Scientist: The surface our minibinder covers has acidic loops, exposed strands and an arginine-rich helix. It belongs to a GNAT superfamily N-acetyltransferase from Longimicrobium.

Target: MEYRKAVDADVPLLADINRQLIEDEWDGGGMSMERLEARMRRWLEEGDYQATLFIENGQTVAYSLVSVDDEDDSAFIRHFFVLREHRGGGVGKRAIALLMAEIIPPSARVTLDVLASNGGGHHFWKSVGFQDYAIRMERLPVAEKSSGG

Starting binder: MRYELSAAANMKARFLARNAMRAGAMYLVSPNLYVAIVEDEATGRRFLLVYDYREDIAEFVSPDDPRYREARRRMRGPPYRARIPEGLEPEE

Backbone model:
């Protein structure tokens, strides 16, 4: 498996990957392609994220978006996505192994967020050595607010 | 009022917001929108940190803004102490 740092020319591809990631792993409420492209361009320009494309057999198979805080010896994996057509072949584990060995500093405490509804993502992260740190809970308001004034 | 941030300050603001979220210091006000009262360790100045998780945009809002006072009424703990990005400038 090879990898390369994404550049501005990759923004349309990365925005489409982001759209798929939101559909598959996050709670709906999509962003327009224009918003996704603008966000990705901002991330690349500001330089606090490294976007990485993972490549096997000349094809992009996975993507990561990671920020590293040198002052705090920490890293945050905002995005990690195995492209839909490349799932089931251990691509995810190989890409994470490269990310940890060559992109994220070995001294960094690595964190990420997974929605409670994303059981597949949660299972994957545990399988590569992550553990639960905290659970954020919510209680939605009762549906009686229209009767109160 | 909100503060204008440089690129480096934007990066630090996003790290601050994610750290505050992990510490349980941010209050969820709507889907993807989080707020916290933050206090600069260096100066003691307080701000409302507003973080849109989906857009990955953080902003600081002054204590004189109604949003700060609303957050202050809803939040019962001490402010989240951290280093705040340098060079905050009010929007004109």

Colleague: Every structure and binding effect we discuss is computed, not measured.

Scientist: Binder N19, in the first helix, only grazes target D72. Which way does N19R shift affinity?

Colleague: Upward; predicted affinity rises. The arginine forms salt bridges with target D69 and E71 and rests against D72, so a long, positive side chain seems to suit this acidic loop. This mutant becomes the running best.

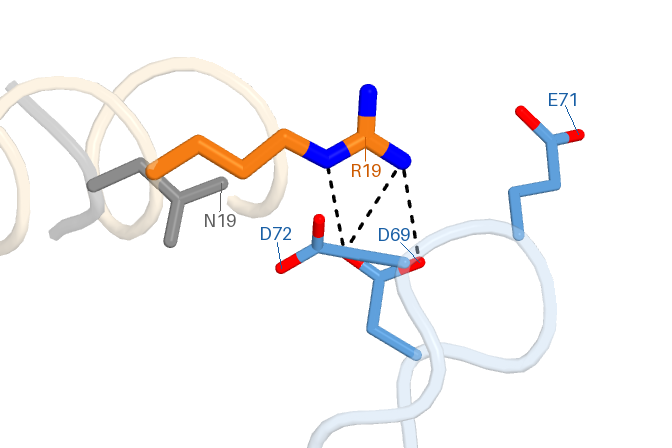
N19R beside target D69, E71 and D72, with the old side chain gray, the new one orange and target residues blue. Here and below, any dashes link polar atoms that lie close in one sampled model; a bond that most other predictions lack is treated as absent in the text.

Scientist: In that helix, N10 has no steady contact, while R14 pairs with target E46 and D48. Give me a call on N10K+R14Y: keep, cut, or indifferent?

Colleague: Cut; predicted binding is far worse, and no reliable complex emerges. Losing R14's salt bridges may be responsible, but the swaps aren't separated.

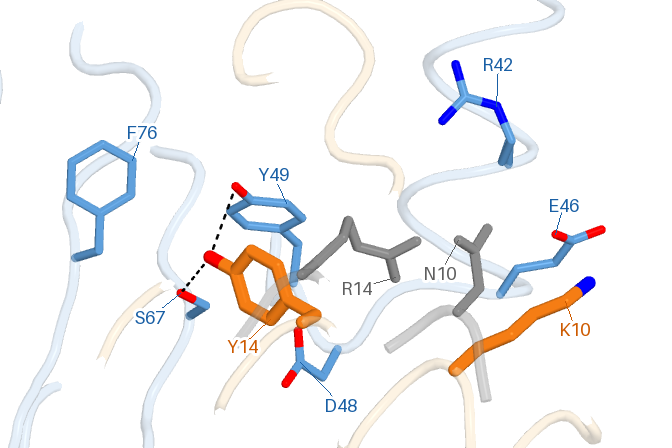
N10K+R14Y near target R42, E46 and D48.

Scientist: Binder loop residue R54 lies against target M31 and makes a backbone hydrogen bond with R39. Is R54N an upgrade?

Colleague: No, more of a predicted sidegrade, so R54 stays. Asparagine loses the M31 contact but retains the backbone bond, suggesting the long side chain adds little here.

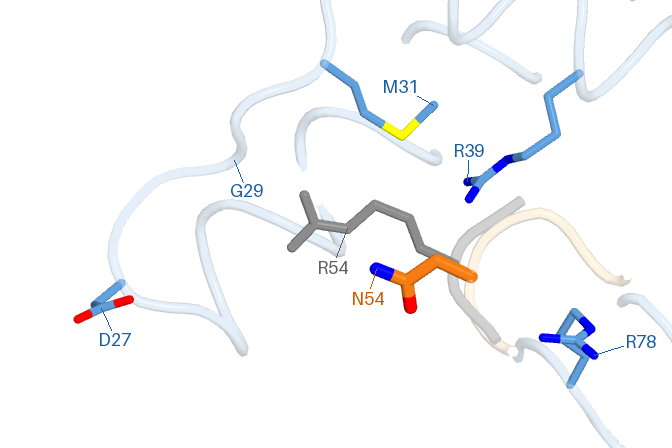
R54N near target G29, M31 and R39.

Scientist: The binder's helical R18 pairs with target D48, hydrogen-bonds to Y49 and S67, and touches F76. Its strand residue I57 leans on target R42. Where does R18V+I57D take affinity?

Colleague: Sharply downward, the predictions say, with no trustworthy placement. Valine cannot reproduce arginine's polar network, and aspartate gives up a hydrophobic surface. Either could be the cause.

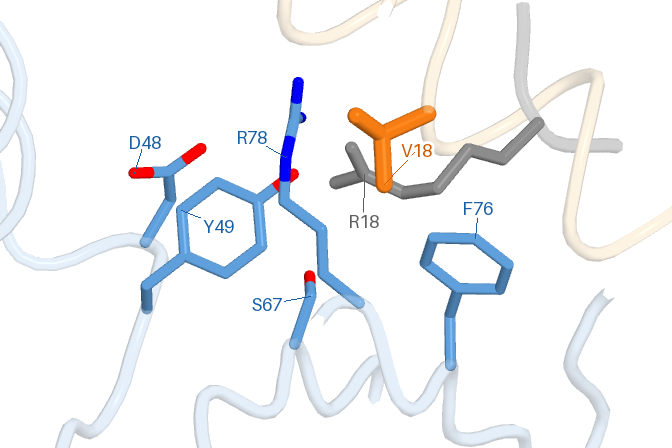
R18V near target D48, Y49, S67 and F76.

Scientist: F15, on the binder helix, sits against target D48, V68 and D69. Keep or cut F15N?

Colleague: Indifferent; modelled binding is flat, and the running best stands. Asparagine touches only D69, and binder R19 loses its bridge to target E71. The aromatic ring appears dispensable.

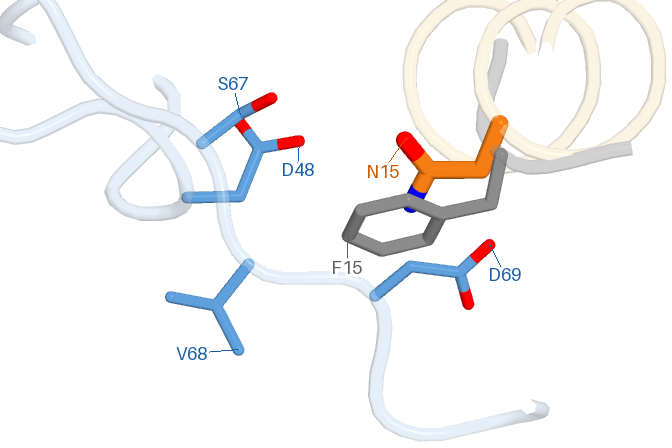
F15N beside target D48, V68 and D69.

Scientist: Binder E55 pairs with target R35 and has a backbone bond with R42. Its neighbor D56 nestles against target W43, Y49 and R78, hydrogen-bonding to Y49 and pairing with R78. Is E55R+D56R an upgrade?

Colleague: No, a large predicted downgrade, with no dependable binding arrangement. Replacing two acids with arginines probably turns attraction to this basic patch into repulsion.

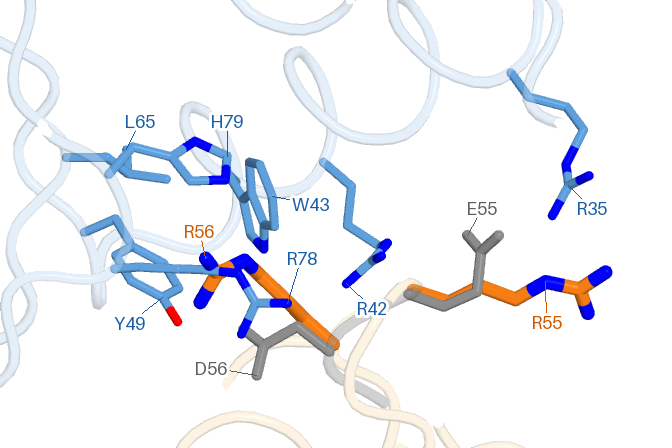
E55R+D56R laid onto the earlier design's pose, near target R35, R42, W43, Y49 and R78.

Scientist: L28, on the binder's first strand, makes no lasting contact. Predict the direction for L28R.

Colleague: Upward; affinity is expected to rise. Arginine reaches target E138, and that added salt bridge plausibly explains the gain. L28R joins N19R in the running best.

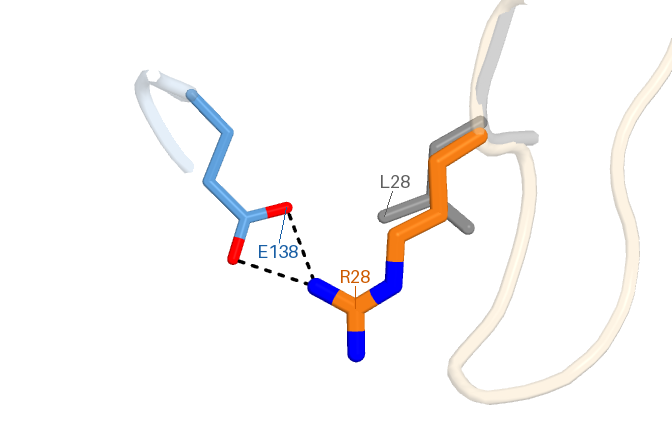
L28R beside target E138.

Scientist: Binder F15 now touches target D48 and D69. What's your call on F15R?

Colleague: Indifferent; predicted binding is about the same, so it isn't adopted. Arginine bridges to both acids and hydrogen-bonds to the target's V68 backbone. Losses elsewhere, including binder R22's bond to target S74, may offset that.

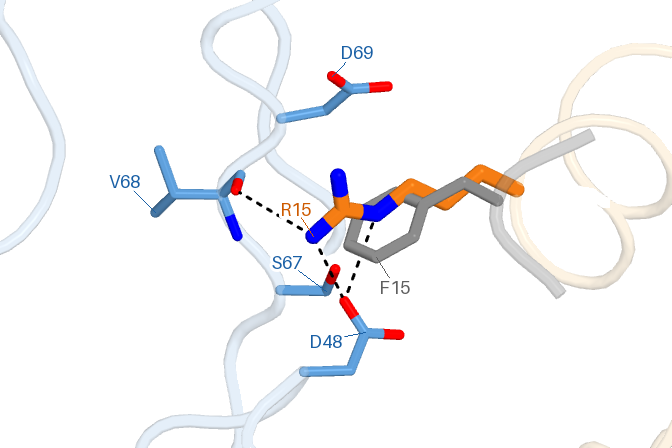
F15R beside target D48, V68 and D69.

Scientist: Binder R18 engages target D48 and Y49, while binder R54 meets target M31 and R39. Is R18Y+R54Y an upgrade?

Colleague: No, a steep predicted downgrade, leaving the binder's position uncertain. Both mutants replacing R18 fare badly, which hints that its charge and hydrogen bonds matter, though neither isolates it.

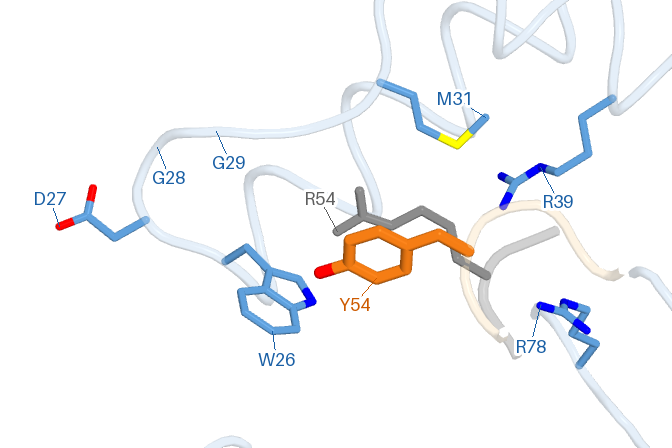
R54Y near target G29, M31 and R39.

Scientist: In the binder loop, E55 now bridges to target R35 and R42, with backbone bonds to R42 and W43. Which way does E55Q move affinity?

Colleague: Downward; computed affinity drops. Of those contacts, only the backbone bond with R42 survives. Glutamine is similar in size but neutral, which points to the negative charge as the useful feature.

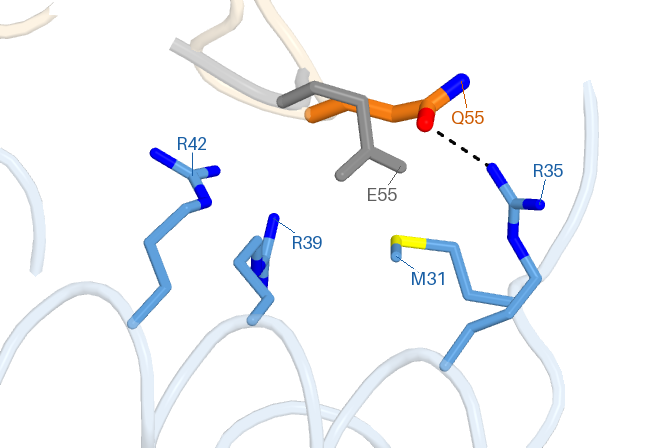
E55Q near target R35 and R42.

Scientist: And E55R, replacing that same partner of target R35 and R42: keep or cut?

Colleague: Cut; predicted binding worsens greatly. Both bridges vanish, and the new positive charge sits near target R35. Repulsion would explain why reversing the charge costs more than removing it.

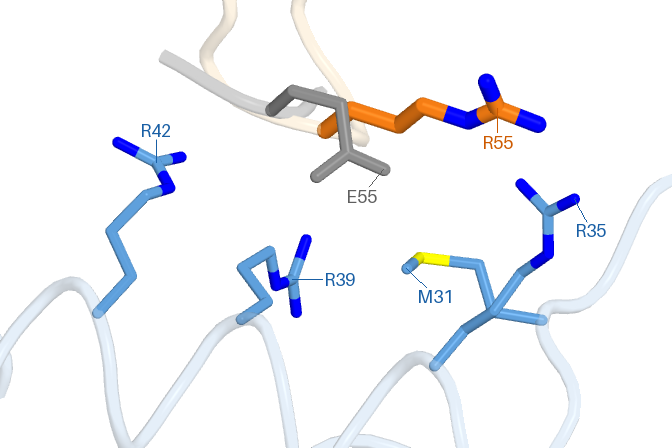
E55R near target R35 and R42.

Scientist: Binder loop residue Y53 hydrogen-bonds to target D113 and has a backbone bond with R78. Binder F15 still meets target D48 and D69. Is F15R+Y53A an upgrade?

Colleague: No, a predicted downgrade. R15 bridges to target D48, while alanine keeps the backbone bond but loses D113. Binder E55 also loses its bridge to target R42. Since F15R alone is neutral, removing the tyrosine is the likelier cause.

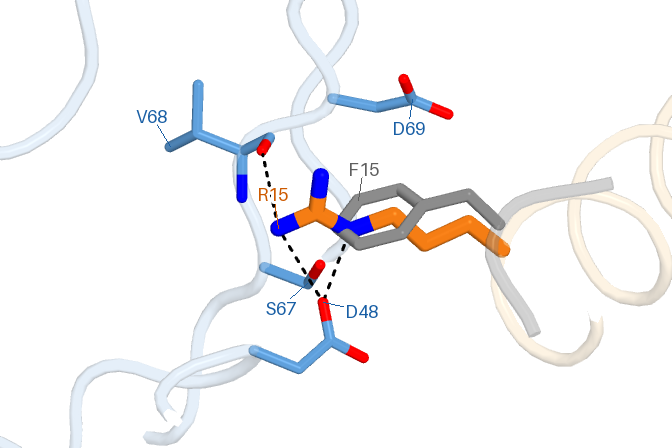
F15R, from the double mutant, beside target D48, V68 and D69.

Scientist: Y53D+E55D changes the binder's partner for target D113 and its partner for R35 and R42. Where does affinity go?

Colleague: Far downward in the prediction, and the complex is too uncertain to read. An acid at binder position 53 may repel target D113, while the shorter acid at 55 may fall short of the arginines.

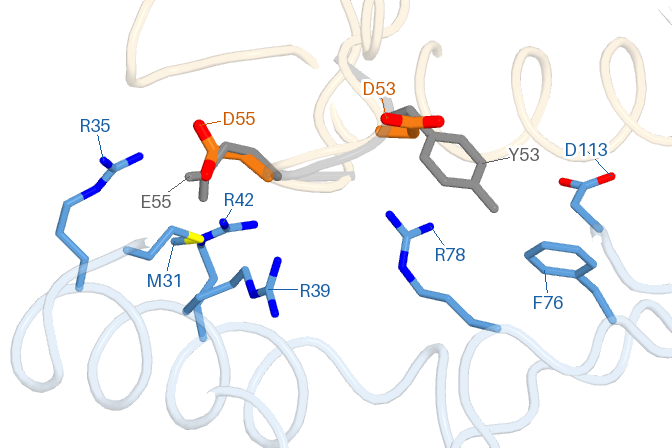
Y53D+E55D laid onto the earlier design's pose, near target R35, R42, R78 and D113.

Scientist: On the binder helix, M11 rests on target D48, and F15 on D48 and D69. Your call on M11I+F15R?

Colleague: Keep; predicted binding improves, and both swaps enter the running best. Isoleucine still touches D48. Arginine pairs with D48, bonds to the target's V68 backbone and lies against D69. F15R alone is flat, so M11I seems to contribute, by itself or in combination; the contacts don't show how.

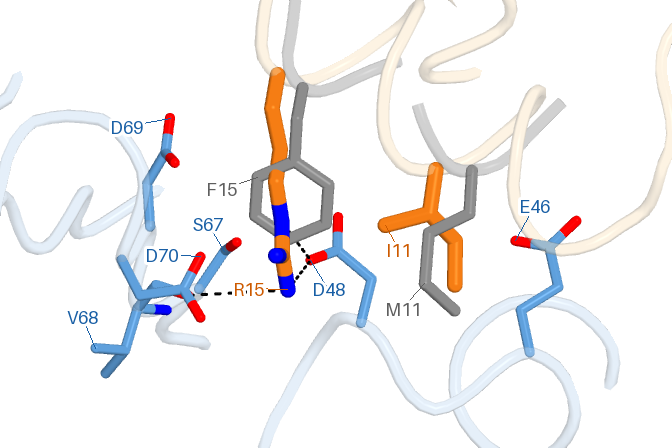
M11I+F15R near target D48, V68 and D69.

Scientist: Binder Y53 now touches target F76 as well as R78 and D113. Binder R54 contacts target M31, R39 and the G29 backbone. Is Y53E+R54Y an upgrade?

Colleague: No, a modelled downgrade. Only the backbone bonds with target R78 and R39 remain, and glutamate sits near D113. Repulsion and lost side-chain contacts could both contribute.

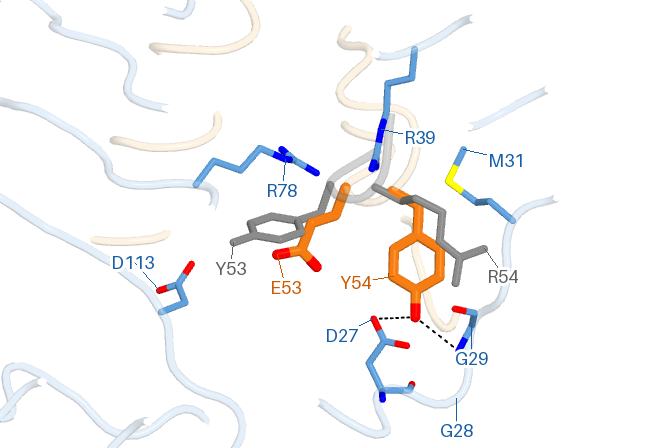
Y53E+R54Y near target G29, M31, R39, R78 and D113.

Scientist: Binder R15 holds target D48 in a salt bridge, and binder R54 bonds to the target's G29 backbone. Predict the direction for R15Y+R54E.

Colleague: Downward; expected affinity falls. Tyrosine hydrogen-bonds to D48 and lies along target S67 through D69, while glutamate trades G29 for a bridge to target R35. Neither binder position 15 nor R18 now has a salt bridge with D48, which may outweigh the gains, but neither swap can be singled out.

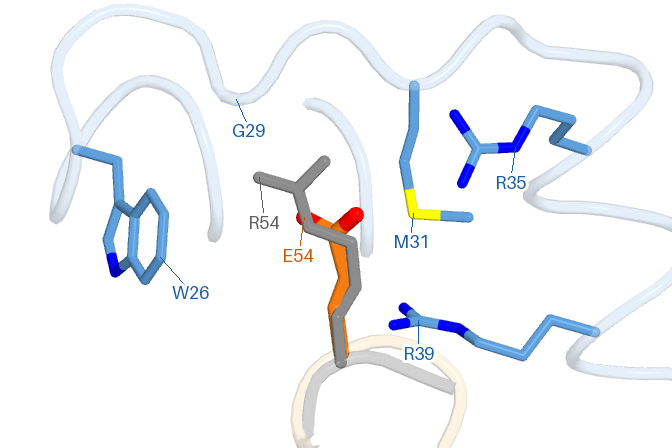
R54E near target G29, M31, R35 and R39.

Scientist: Binder I11 rests against target D48. Is I11R a keep, a cut, or indifferent?

Colleague: Cut; computed binding worsens. Arginine still touches D48 and adds a hydrogen bond to the target's E46 backbone, while binder R22 loses target S74. The contacts offer no clear explanation, though a compact hydrophobic residue may fit better.

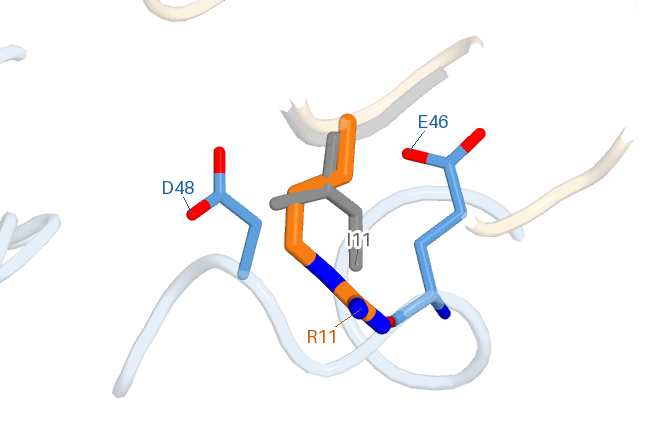
I11R beside target E46 and D48.

Scientist: Which design is best overall?

Colleague: The one carrying M11I+F15R+N19R+L28R, predicted to bind far better than the start, with a confidently modelled interface.

Its sequence: MRYELSAAANIKARRLARRAMRAGAMYRVSPNLYVAIVEDEATGRRFLLVYDYREDIAEFVSPDDPRYREARRRMRGPPYRARIPEGLEPEE

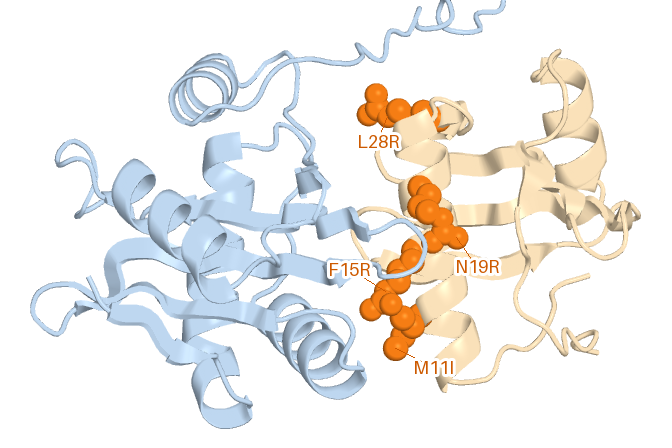
The final complex, target pale blue and binder pale orange, with the side chains from M11I+F15R+N19R+L28R as orange spheres.

Scientist: So what does this target want from a binder?

Colleague: The predictions favor matching charge patch by patch. Binder arginines at 19 and 28 suit the target's D69 loop and E138. Binder R14 and R18 appear important near target E46 and D48, though that evidence comes from paired swaps. Position 15 tolerates several side chains, with the best result from arginine there alongside isoleucine at 11.

Facing the target's arginines, the predictions favor acids: glutamate at binder position 55 and, less directly supported, aspartate at 56. Tyrosine at 53 seems to suit target F76 and D113, while 54 tolerates asparagine. They argue against neutralizing or reversing E55, probably against acids at 53, and against arginine at 11, despite the target acids nearby.